User: The target is a PIN domain-containing protein from Sulfolobales.

Target sequence: MIELRIVMDSYAWIEFFLGSDKGKKVFEILSSVDEILTPDLVLAEIGRKYIREGVDEKTAIERLKFIEENSVILCINSELSVEGAMAYIELLSKAKSEGKNKPSLTDSVLLAISRKYTAKIVTGDEIFKGINEVIFI

Starting binder: SEEEREELEREFRRSMRKSFFKPLESFLAIHEEMKKHGVDNQEEVEADLRKVFDALLPDLLPEARKIFGGDADEEVVEIFERMYPVALVYVR

In silico complex, binder last:
């Protein structure tokens, strides 16, 4: 039975692999929750970031395999795509009212997943500050 | 049933993750306290971490075999070995 579910953004996973102070917070969350969701888009974002930053291919693949082995990978389907677009409109309005940069597509998908699966978003992205279903790191 | 199998897999996955992360969390907390008090034998800390990892594996293999079949050992070992470098980051 699932009692606490989270969804991870790219930032949370990257800090975890760095072993930073924020990564230590993520470590504790990963050890305590019942289910960990990772959108397939998040894997792609992490892969792109690692390769662009010069992380060798083998290391990047090993870290992505870790994510696949320790979370449930959610494929973005037609319903979630529309739900994400609706969430994007909400996040865009919030960002404008707070004078922040506009949200990414991944931000909107994270919010949609959070609502659809009753999962808290583990993130350090400022766009999510003040949103109720967030574990800010 | 397929529902029962999926629930069993989720429970095993959850248990396996917590079996790794919970002891490592405790180990990290002890290590941080030792560093604050000037106790800093990195080779000994890493050897102890390796012992923790080696001790967890035998308890998980029989359960993994029930769920995933005869090749579960190699997959579980590979997953464990992938986790070890991640844990090392946290004790350094």
């Amino acid at each position: 039975m699932i009692e606490l579910r989270i969804v991870m953004d790219s930032y949370a996973w990257i800090e975890f692999f760095l072993g930073s102070d924020k990564g230590k917070k993520v470590f504790e969350i990963l050890s305590s929750v019942d289910e960990i969701l990772t959108p397939d888009l998040v894997l792609a974002e992490i892969g792109r970031k690692y390769i662009r930053e010069g992380v060798d291919e083998k290391t990047a693949i090993e870290r992505l395999k870790f994510i696949e082995e320790n979370s449930v990978i959610l494929c973005i389907n037609s319903e979630l795509s529309v739900e994400g677009a609706m969430a994007y409109i909400e996040l865009l309005s919030k960002a404008k009212s707070e004078g922040k940069n506009k949200p990414s597509l991944t931000d909107s998908v994270l919010l949609a997943i959070s609502r659809k699966y009753t999962a808290k978003i583990v993130t350090g992205d400022e766009i999510f500050k003040g949103i109720n279903e967030v574990i800010f790191i | 049933s397929e529902e029962e199998r999926e629930e069993l897999e989720r429970e095993f996955r959850r248990s396996m993750r917590k079996s790794f992360f919970k002891p490592l969390e405790s180990f990290l907390a002890i290590h941080e306290e030792m560093k604050k008090h000037g106790v800093d034998n990195q080779e000994e800390v890493e050897a102890d971490l390796r012992k923790v990892f080696d001790a967890l594996l035998p308890d998980l293999l029989p359960e993994a075999r029930k769920i995933f079949g005869g090749d579960a050992d190699e997959e579980v070992v590979e997953i464990f070995e992938r986790m070890y470098p991640v844990a090392l980051v946290y004790v350094r």

All structures and effects discussed here are predictions from a model, and real binding may differ. What happens with R14M and F21I in the binder?

Expert: This mutant comes out behind the starting design, which remains the template. Binder F21 lies against the target's F16, F27, S31 and F66. Isoleucine reaches L30 but loses F16 and F66, suggesting that this aromatic patch prefers a ring. Binder M14 also gives up arginine's salt bridge and backbone hydrogen bond to target D34, so either mutation could be responsible.

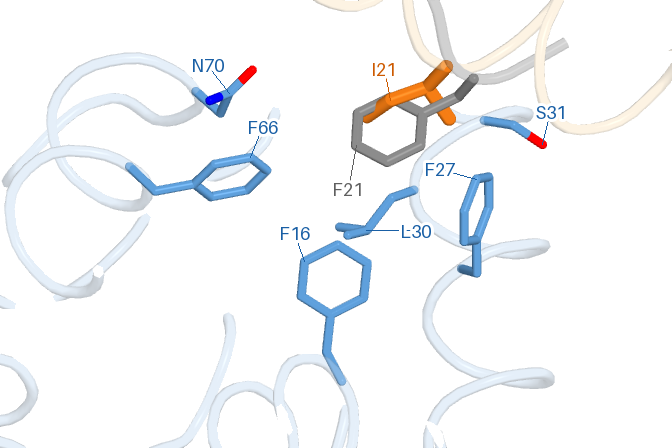
F21I near target F16, F27, L30 and F66, with the old side chain gray, the new one orange and target residues blue. Only one of the repeated predictions is pictured each time, with dashes for its possible hydrogen bonds; the discussion ignores those that don't recur across predictions.

User: How about E7D with R82T?

Expert: The prediction puts it behind the template. In binder helix 3, R82 forms salt bridges with target E62 and E69. The short, neutral threonine still touches F66 and hydrogen-bonds to E69, but cannot pair with those charges. E7D also removes a hydrogen bond to the backbone of target M1.

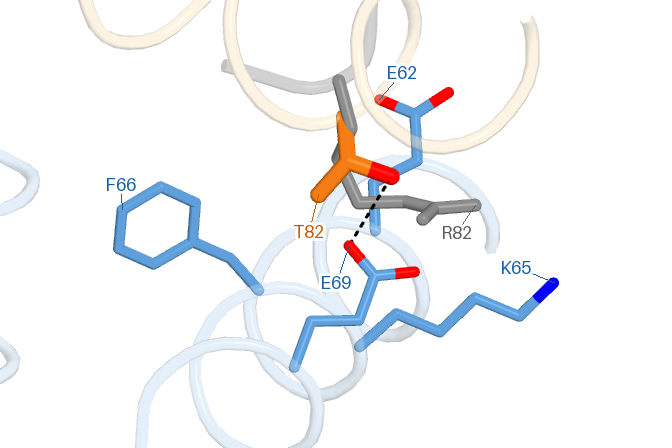
R82T beside target E62, K65, F66 and E69.

User: What do K22R and E25K do?

Expert: They come out about level, so the template stays. In helix 1, E25K turns a like-charge approach to target E28 into a salt bridge. That gain may be offset: position 25 loses its hydrogen bond to target S31, position 22 stops grazing S31, and binder K18 loses its salt bridge to target D34.

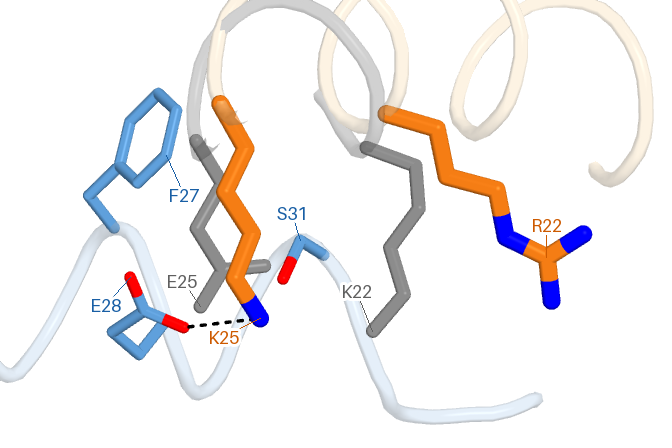
E25K and K22R with target F27, E28 and S31.

User: And E7R with E32D?

Expert: The result is roughly a tie, and neither is kept. Binder position 7 loses its hydrogen bond to target M1, and position 32 its salt bridge to target K24. Both links therefore look dispensable.

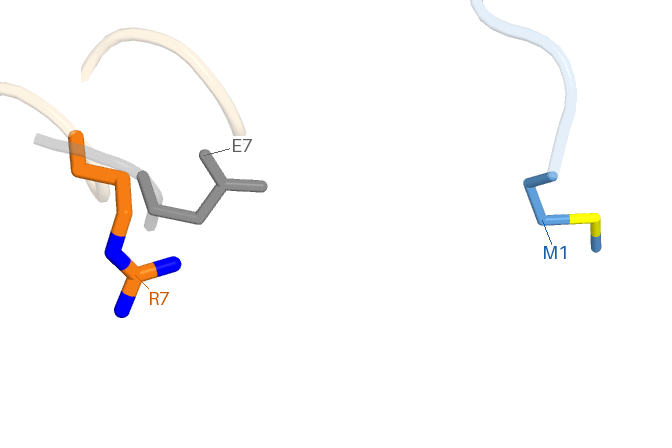
E7R shown with target M1.

User: What about R13M and R82K?

Expert: This one comes out far behind, with no reliable placement on the target. In the template, binder R13 only grazes target E69, whereas R82 bridges E62 and E69. Lysine keeps the charge but lacks arginine's broad hydrogen-bonding group, which may matter here, though R13M could contribute too.

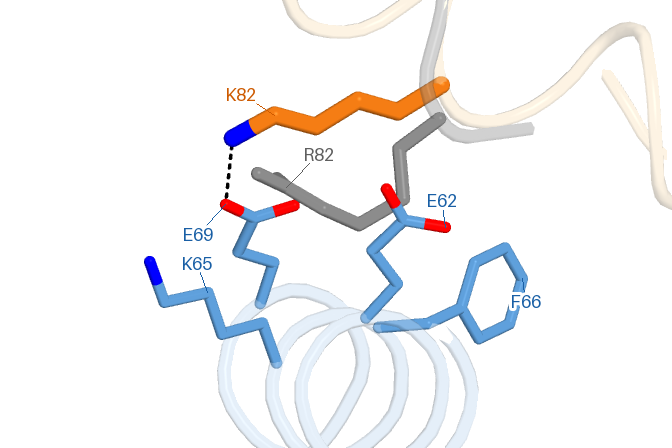
R82K among target E62, K65, F66 and E69.

User: How does E25K fare alongside I67L?

Expert: It comes out ahead in the prediction and becomes the template. Binder K25 again rests on target F27 and pairs with E28, while position 67, in helix 2, has no steady target contact before or after. Elsewhere, binder R10 gains a salt bridge to target E35 and binder R13 meets target S71, although the binder loses R17's hydrogen bond to target L30 and K18's salt bridge to target D34. Since E25K only tied when paired with K22R, the charge reversal alone does not explain the gain.

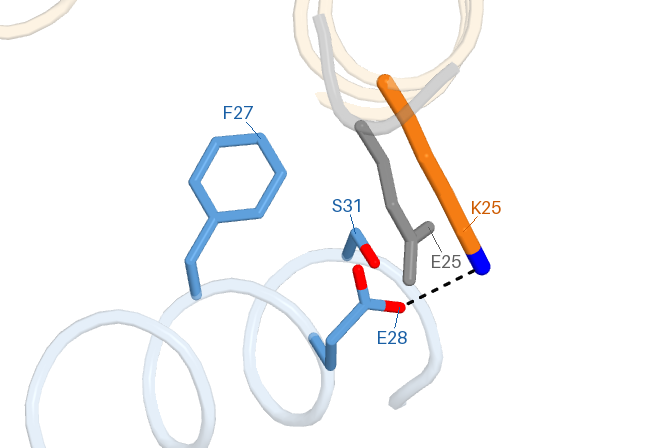
E25K next to target F27, E28 and S31.

User: From there, what about K25Y and V86W?

Expert: The mutant falls far behind. Binder Y25 still touches target F27 and E28 but cannot form the salt bridge. W86 keeps valine's contacts with target F16, F17 and F66 and adds F27, yet nearby binder R82 stops packing against target F66 and E69. The large ring may be crowding helix 3. The salt bridge from binder R10 to target E35 also disappears.

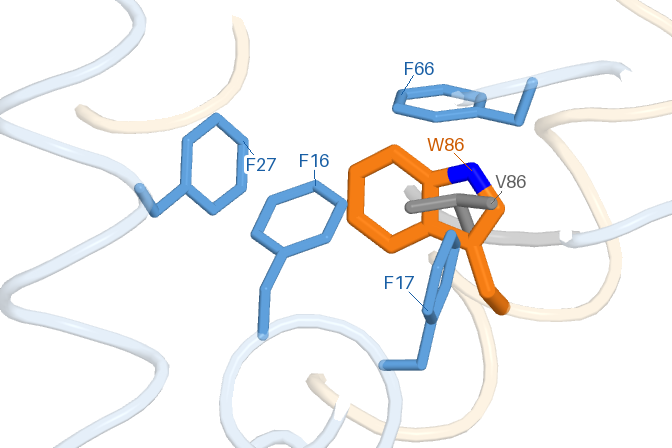
V86W among target F16, F17, F27 and F66.

User: What is predicted for R17I with M83D?

Expert: It lands far behind the template, and its position on the target is uncertain. Isoleucine cannot reproduce binder R17's hydrogen bonds to the backbone of target V33 and D34. M83D puts a negative charge where methionine lay against target F66, not far from acidic E69, which is plausibly costly.

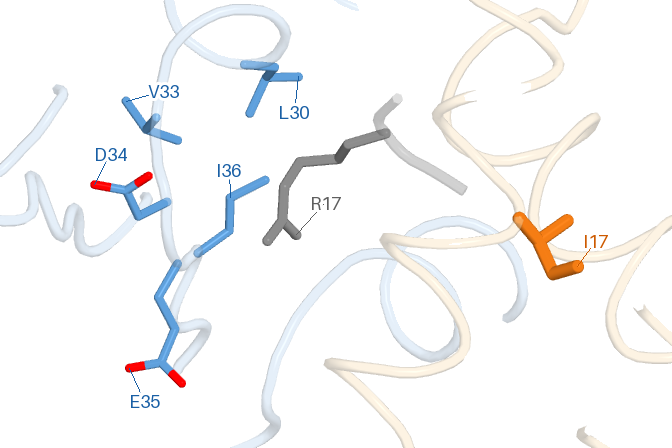
R17I laid onto the template's pose, near target V33, D34 and I36.

User: And V86N with Y90E?

Expert: These come out far behind, without a dependable model of the complex. Binder V86 and Y90 cover the target's F16, F17, F27 and F66 between them, and Y90 hydrogen-bonds to the backbone of F16 and G23. An amide and an acid are probably poor partners for such a hydrophobic surface.

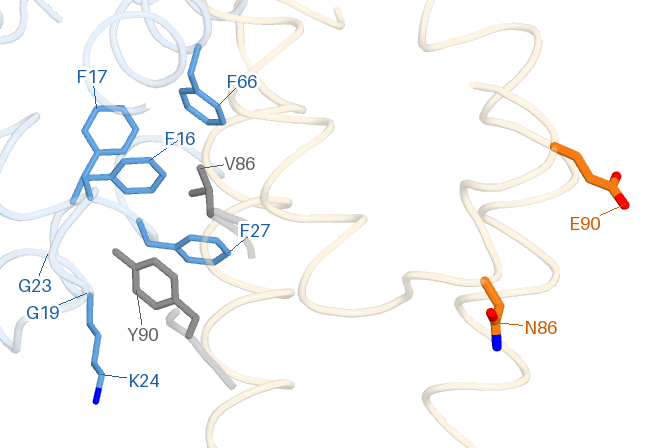
Y90E and V86N overlaid on the template's pose, with target F16, F17, G23, F27 and F66.

User: What happens with I79V and Y90S?

Expert: The prediction leaves this mutant far behind and cannot place it with confidence. I79V shortens a side chain that leans on target E69. Serine keeps a hydroxyl at binder position 90, but has no ring to cover target F16 and F27 and probably cannot reach the same backbone atoms. That looks like the greater loss, although the mutations are not separated.

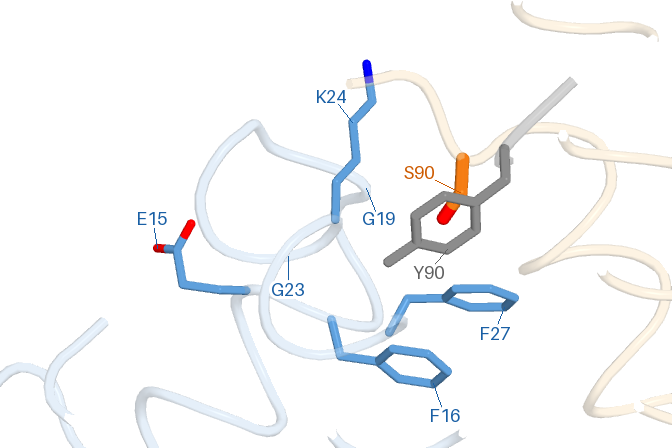
Y90S laid onto the template's pose, beside target F16, G19, G23, K24 and F27.

User: How do R17S and E33K compare?

Expert: Together they come out ahead, and both enter the template. Binder position 17 gives up its hydrogen bonds to the backbone of target V33 and D34, and the serine sits against N70. Binder R10 now touches target V72, while binder R13 reaches target E69 and the backbone of E68. A smaller residue may let helix 1 settle differently. Position 33 has no steady target contact either way, but an indirect contribution remains possible.

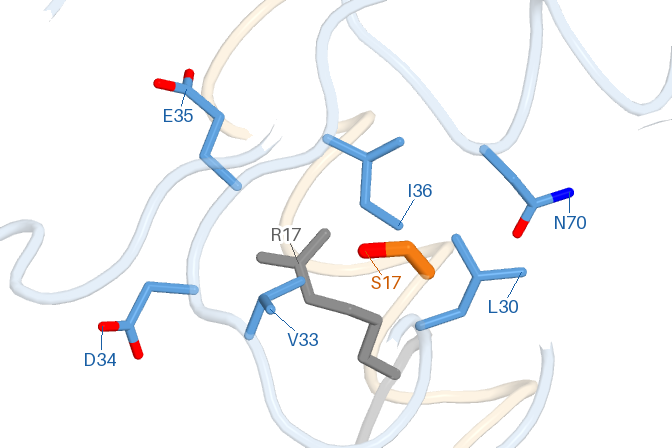
R17S with target V33, D34, I36 and N70.

User: What about R13K and M83Q?

Expert: This pair moves ahead in the prediction and is carried forward. Binder K13 keeps the hydrogen bond to target E68's backbone and adds one to S71's, while losing contact with E69. Binder Q83 stays against target F66 and gains a hydrogen bond to N70. Glutamine's length and neutral amide seem suited to this border between aromatic and polar surface, though either mutation could account for the gain.

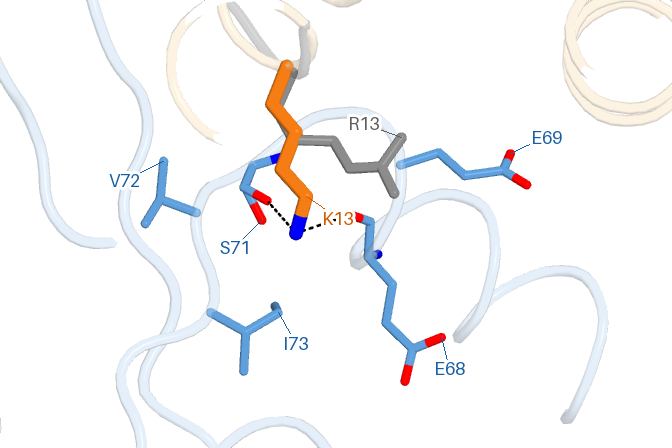
R13K near target E68, E69 and S71.

User: And F68L with E81R?

Expert: The mutant finishes about even with the template and is not adopted. Binder position 68 stays out of steady contact with the target. R81 adds a salt bridge to target E62, perhaps to little effect because binder R82 already pairs with that acid.

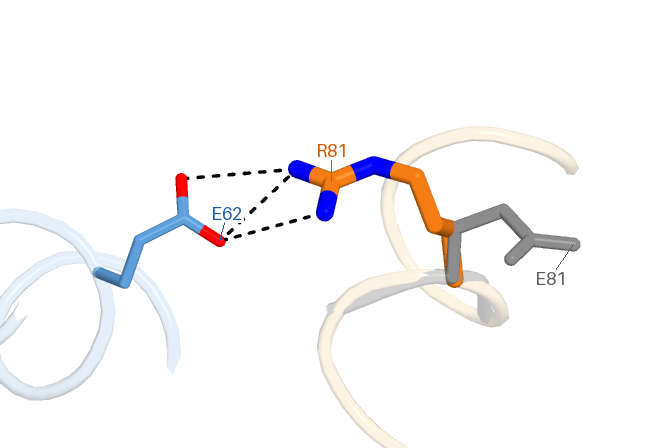
E81R beside target E62.

User: What do K13D and R82S do?

Expert: They put the design far behind, with no trustworthy bound arrangement. Serine cannot replace binder R82's salt bridges to target E62 and E69, and D13 brings a short acid to where lysine donated hydrogen bonds near target E68. Both remove positive charge facing an acidic stretch, a likely reason for the drop.

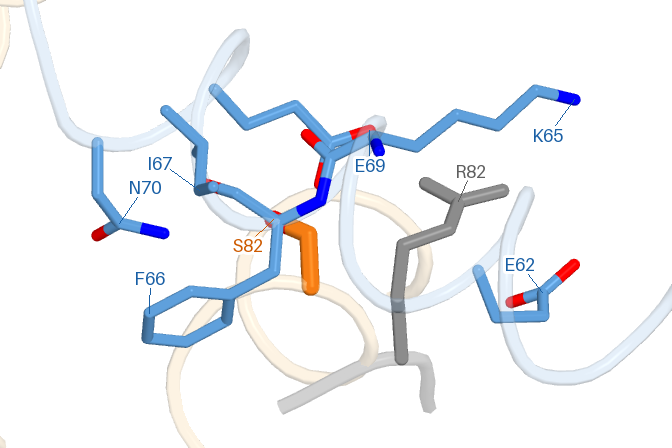
R82S overlaid on the template's pose, with target E62, K65, F66 and E69.

User: How about I79K with R82K?

Expert: It comes out far behind. Neither lysine holds a steady target contact, so the binder loses I79's packing against target E69 and all of R82's interactions, including the salt bridges. Both mutants containing R82K fare poorly, suggesting that charge alone is insufficient there, though each carries another mutation.

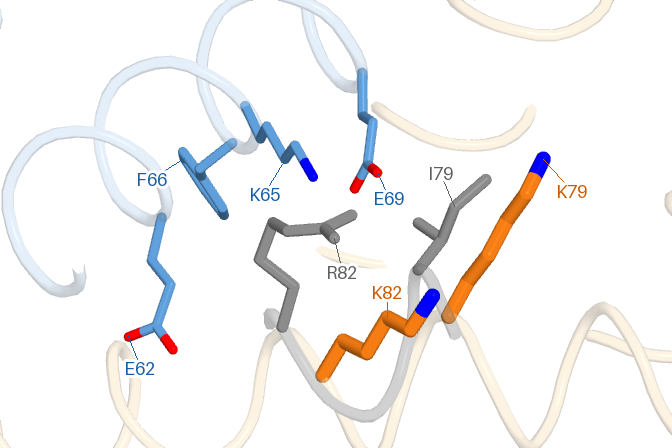
R82K and I79K with target E62, K65, F66 and E69.

User: What is the outcome for R14T and F20Y?

Expert: The prediction places them far behind. In the current template, binder R14 touches target I2 and forms a salt bridge with E35, whereas threonine merely brushes D34. Binder Y20 lies against target F66 as phenylalanine did, but binder S17 loses target N70 and binder K18 loses target D34. The missing arginine or the added hydroxyl may unsettle helix 1.

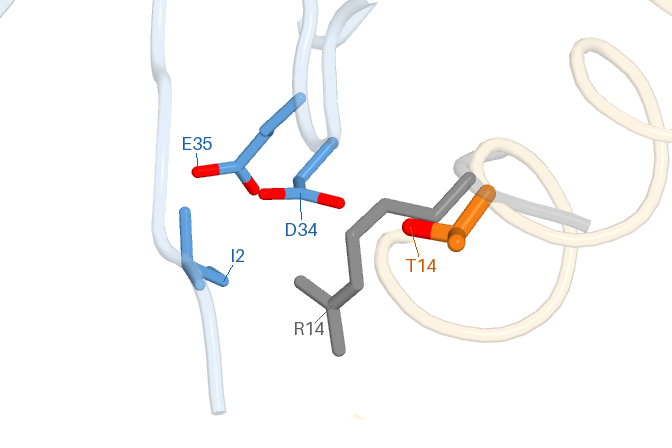
R14T near target I2, D34 and E35.

User: And F21L with V86Y?

Expert: This mutant ends up far behind, and the model finds no convincing way to seat it. Binder F21 spans target F16, F27, L30, S31, I36 and F66, a hollow that leucine may underfill. Tyrosine, conversely, may be too large for valine's place against target F16, F17 and F66, as suspected for tryptophan.

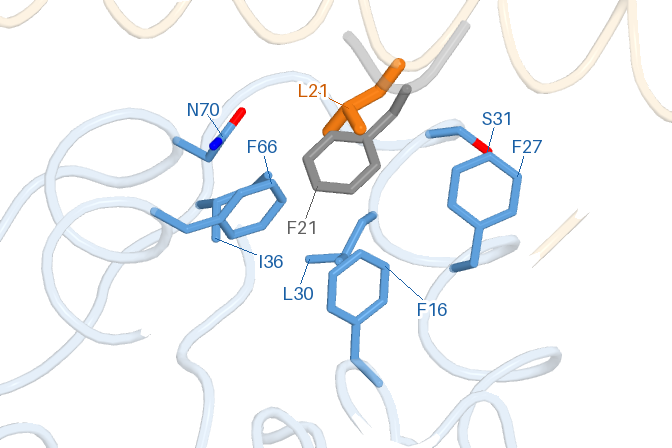
F21L among target F16, F27, L30, S31, I36 and F66.

User: What about R10A and R14K?

Expert: They come out far behind the template. Both binder arginines form salt bridges with target E35, and R10 also lies against V72. Alanine makes no steady contact, and K14 touches E35 without a salt bridge. Binder K13, S17 and K18 lose packing too, so the arginines may help position this stretch of helix.

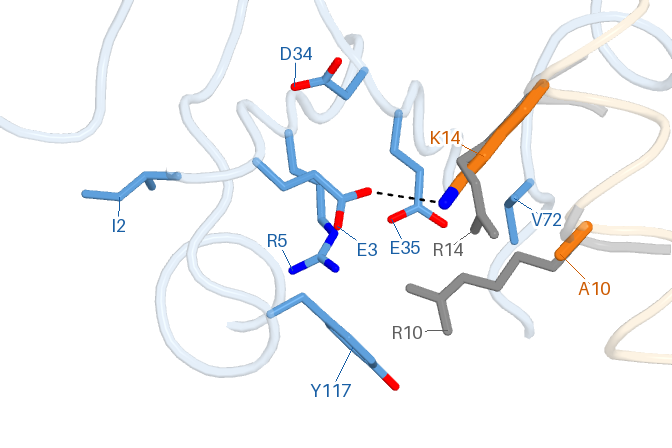
R14K and R10A with target I2, R5, E35 and V72.

User: How do K13L and K22E fare?

Expert: They fall far behind, leaving the binder's placement unresolved. Leucine's side chain cannot donate binder K13's hydrogen bonds to the backbone of target E68 and S71. K22E puts an acid beside target S31, where nearby E28 and D34 might repel it.

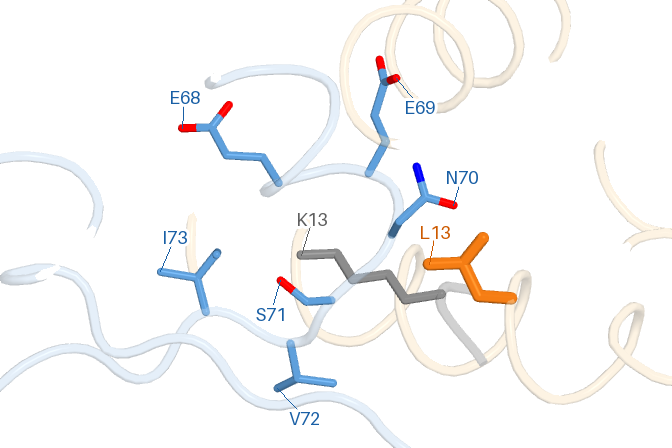
K13L laid onto the template's pose, near target E68, E69 and S71.

User: Which design is best overall?

Expert: The template carrying R13K, R17S, E25K, E33K, I67L and M83Q is best. It comes out far ahead of the starting design, with a confidently predicted interface.

Final sequence: SEEEREELEREFKRSMSKSFFKPLKSFLAIHEKMKKHGVDNQEEVEADLRKVFDALLPDLLPEARKLFGGDADEEVVEIFERQYPVALVYVR

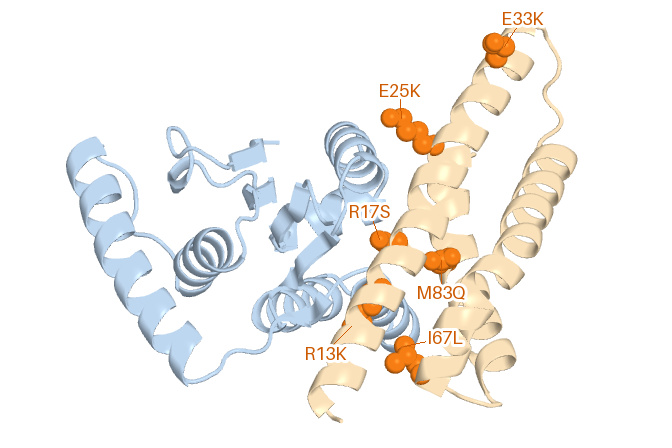
The whole final complex, with the target pale blue, the binder pale orange and side chains that differ from the start as orange spheres.

User: What does this target want from a binder?

Expert: The predictions favor a hydrophobic center flanked by positive charges, although paired mutations make each position's role an inference. The target's F16, F17, F27 and F66 are covered by binder F21, a compact V86 and Y90, whose hydroxyl can also reach the target backbone. Binder F20, L24 and L28 extend that packing.

Around this center, they favor binder arginines at 10 and 14 for target E35, arginine at 82 for target E62 and E69, and lysine at 25 for target E28. Binder K13 supplies hydrogen bonds to the target backbone, a small S17 and a neutral Q83 meet target N70, and I79 leans on target E69.

They disfavor mutants that shrink the binder's rings at 21 or 90, put bulky or polar residues at 86, bring acids to 13, 22 or 83, or replace the arginines at 10, 14 or 82. Even lysine is a doubtful substitute at 14 and 82, where it keeps the charge but does not reproduce the predicted salt bridges.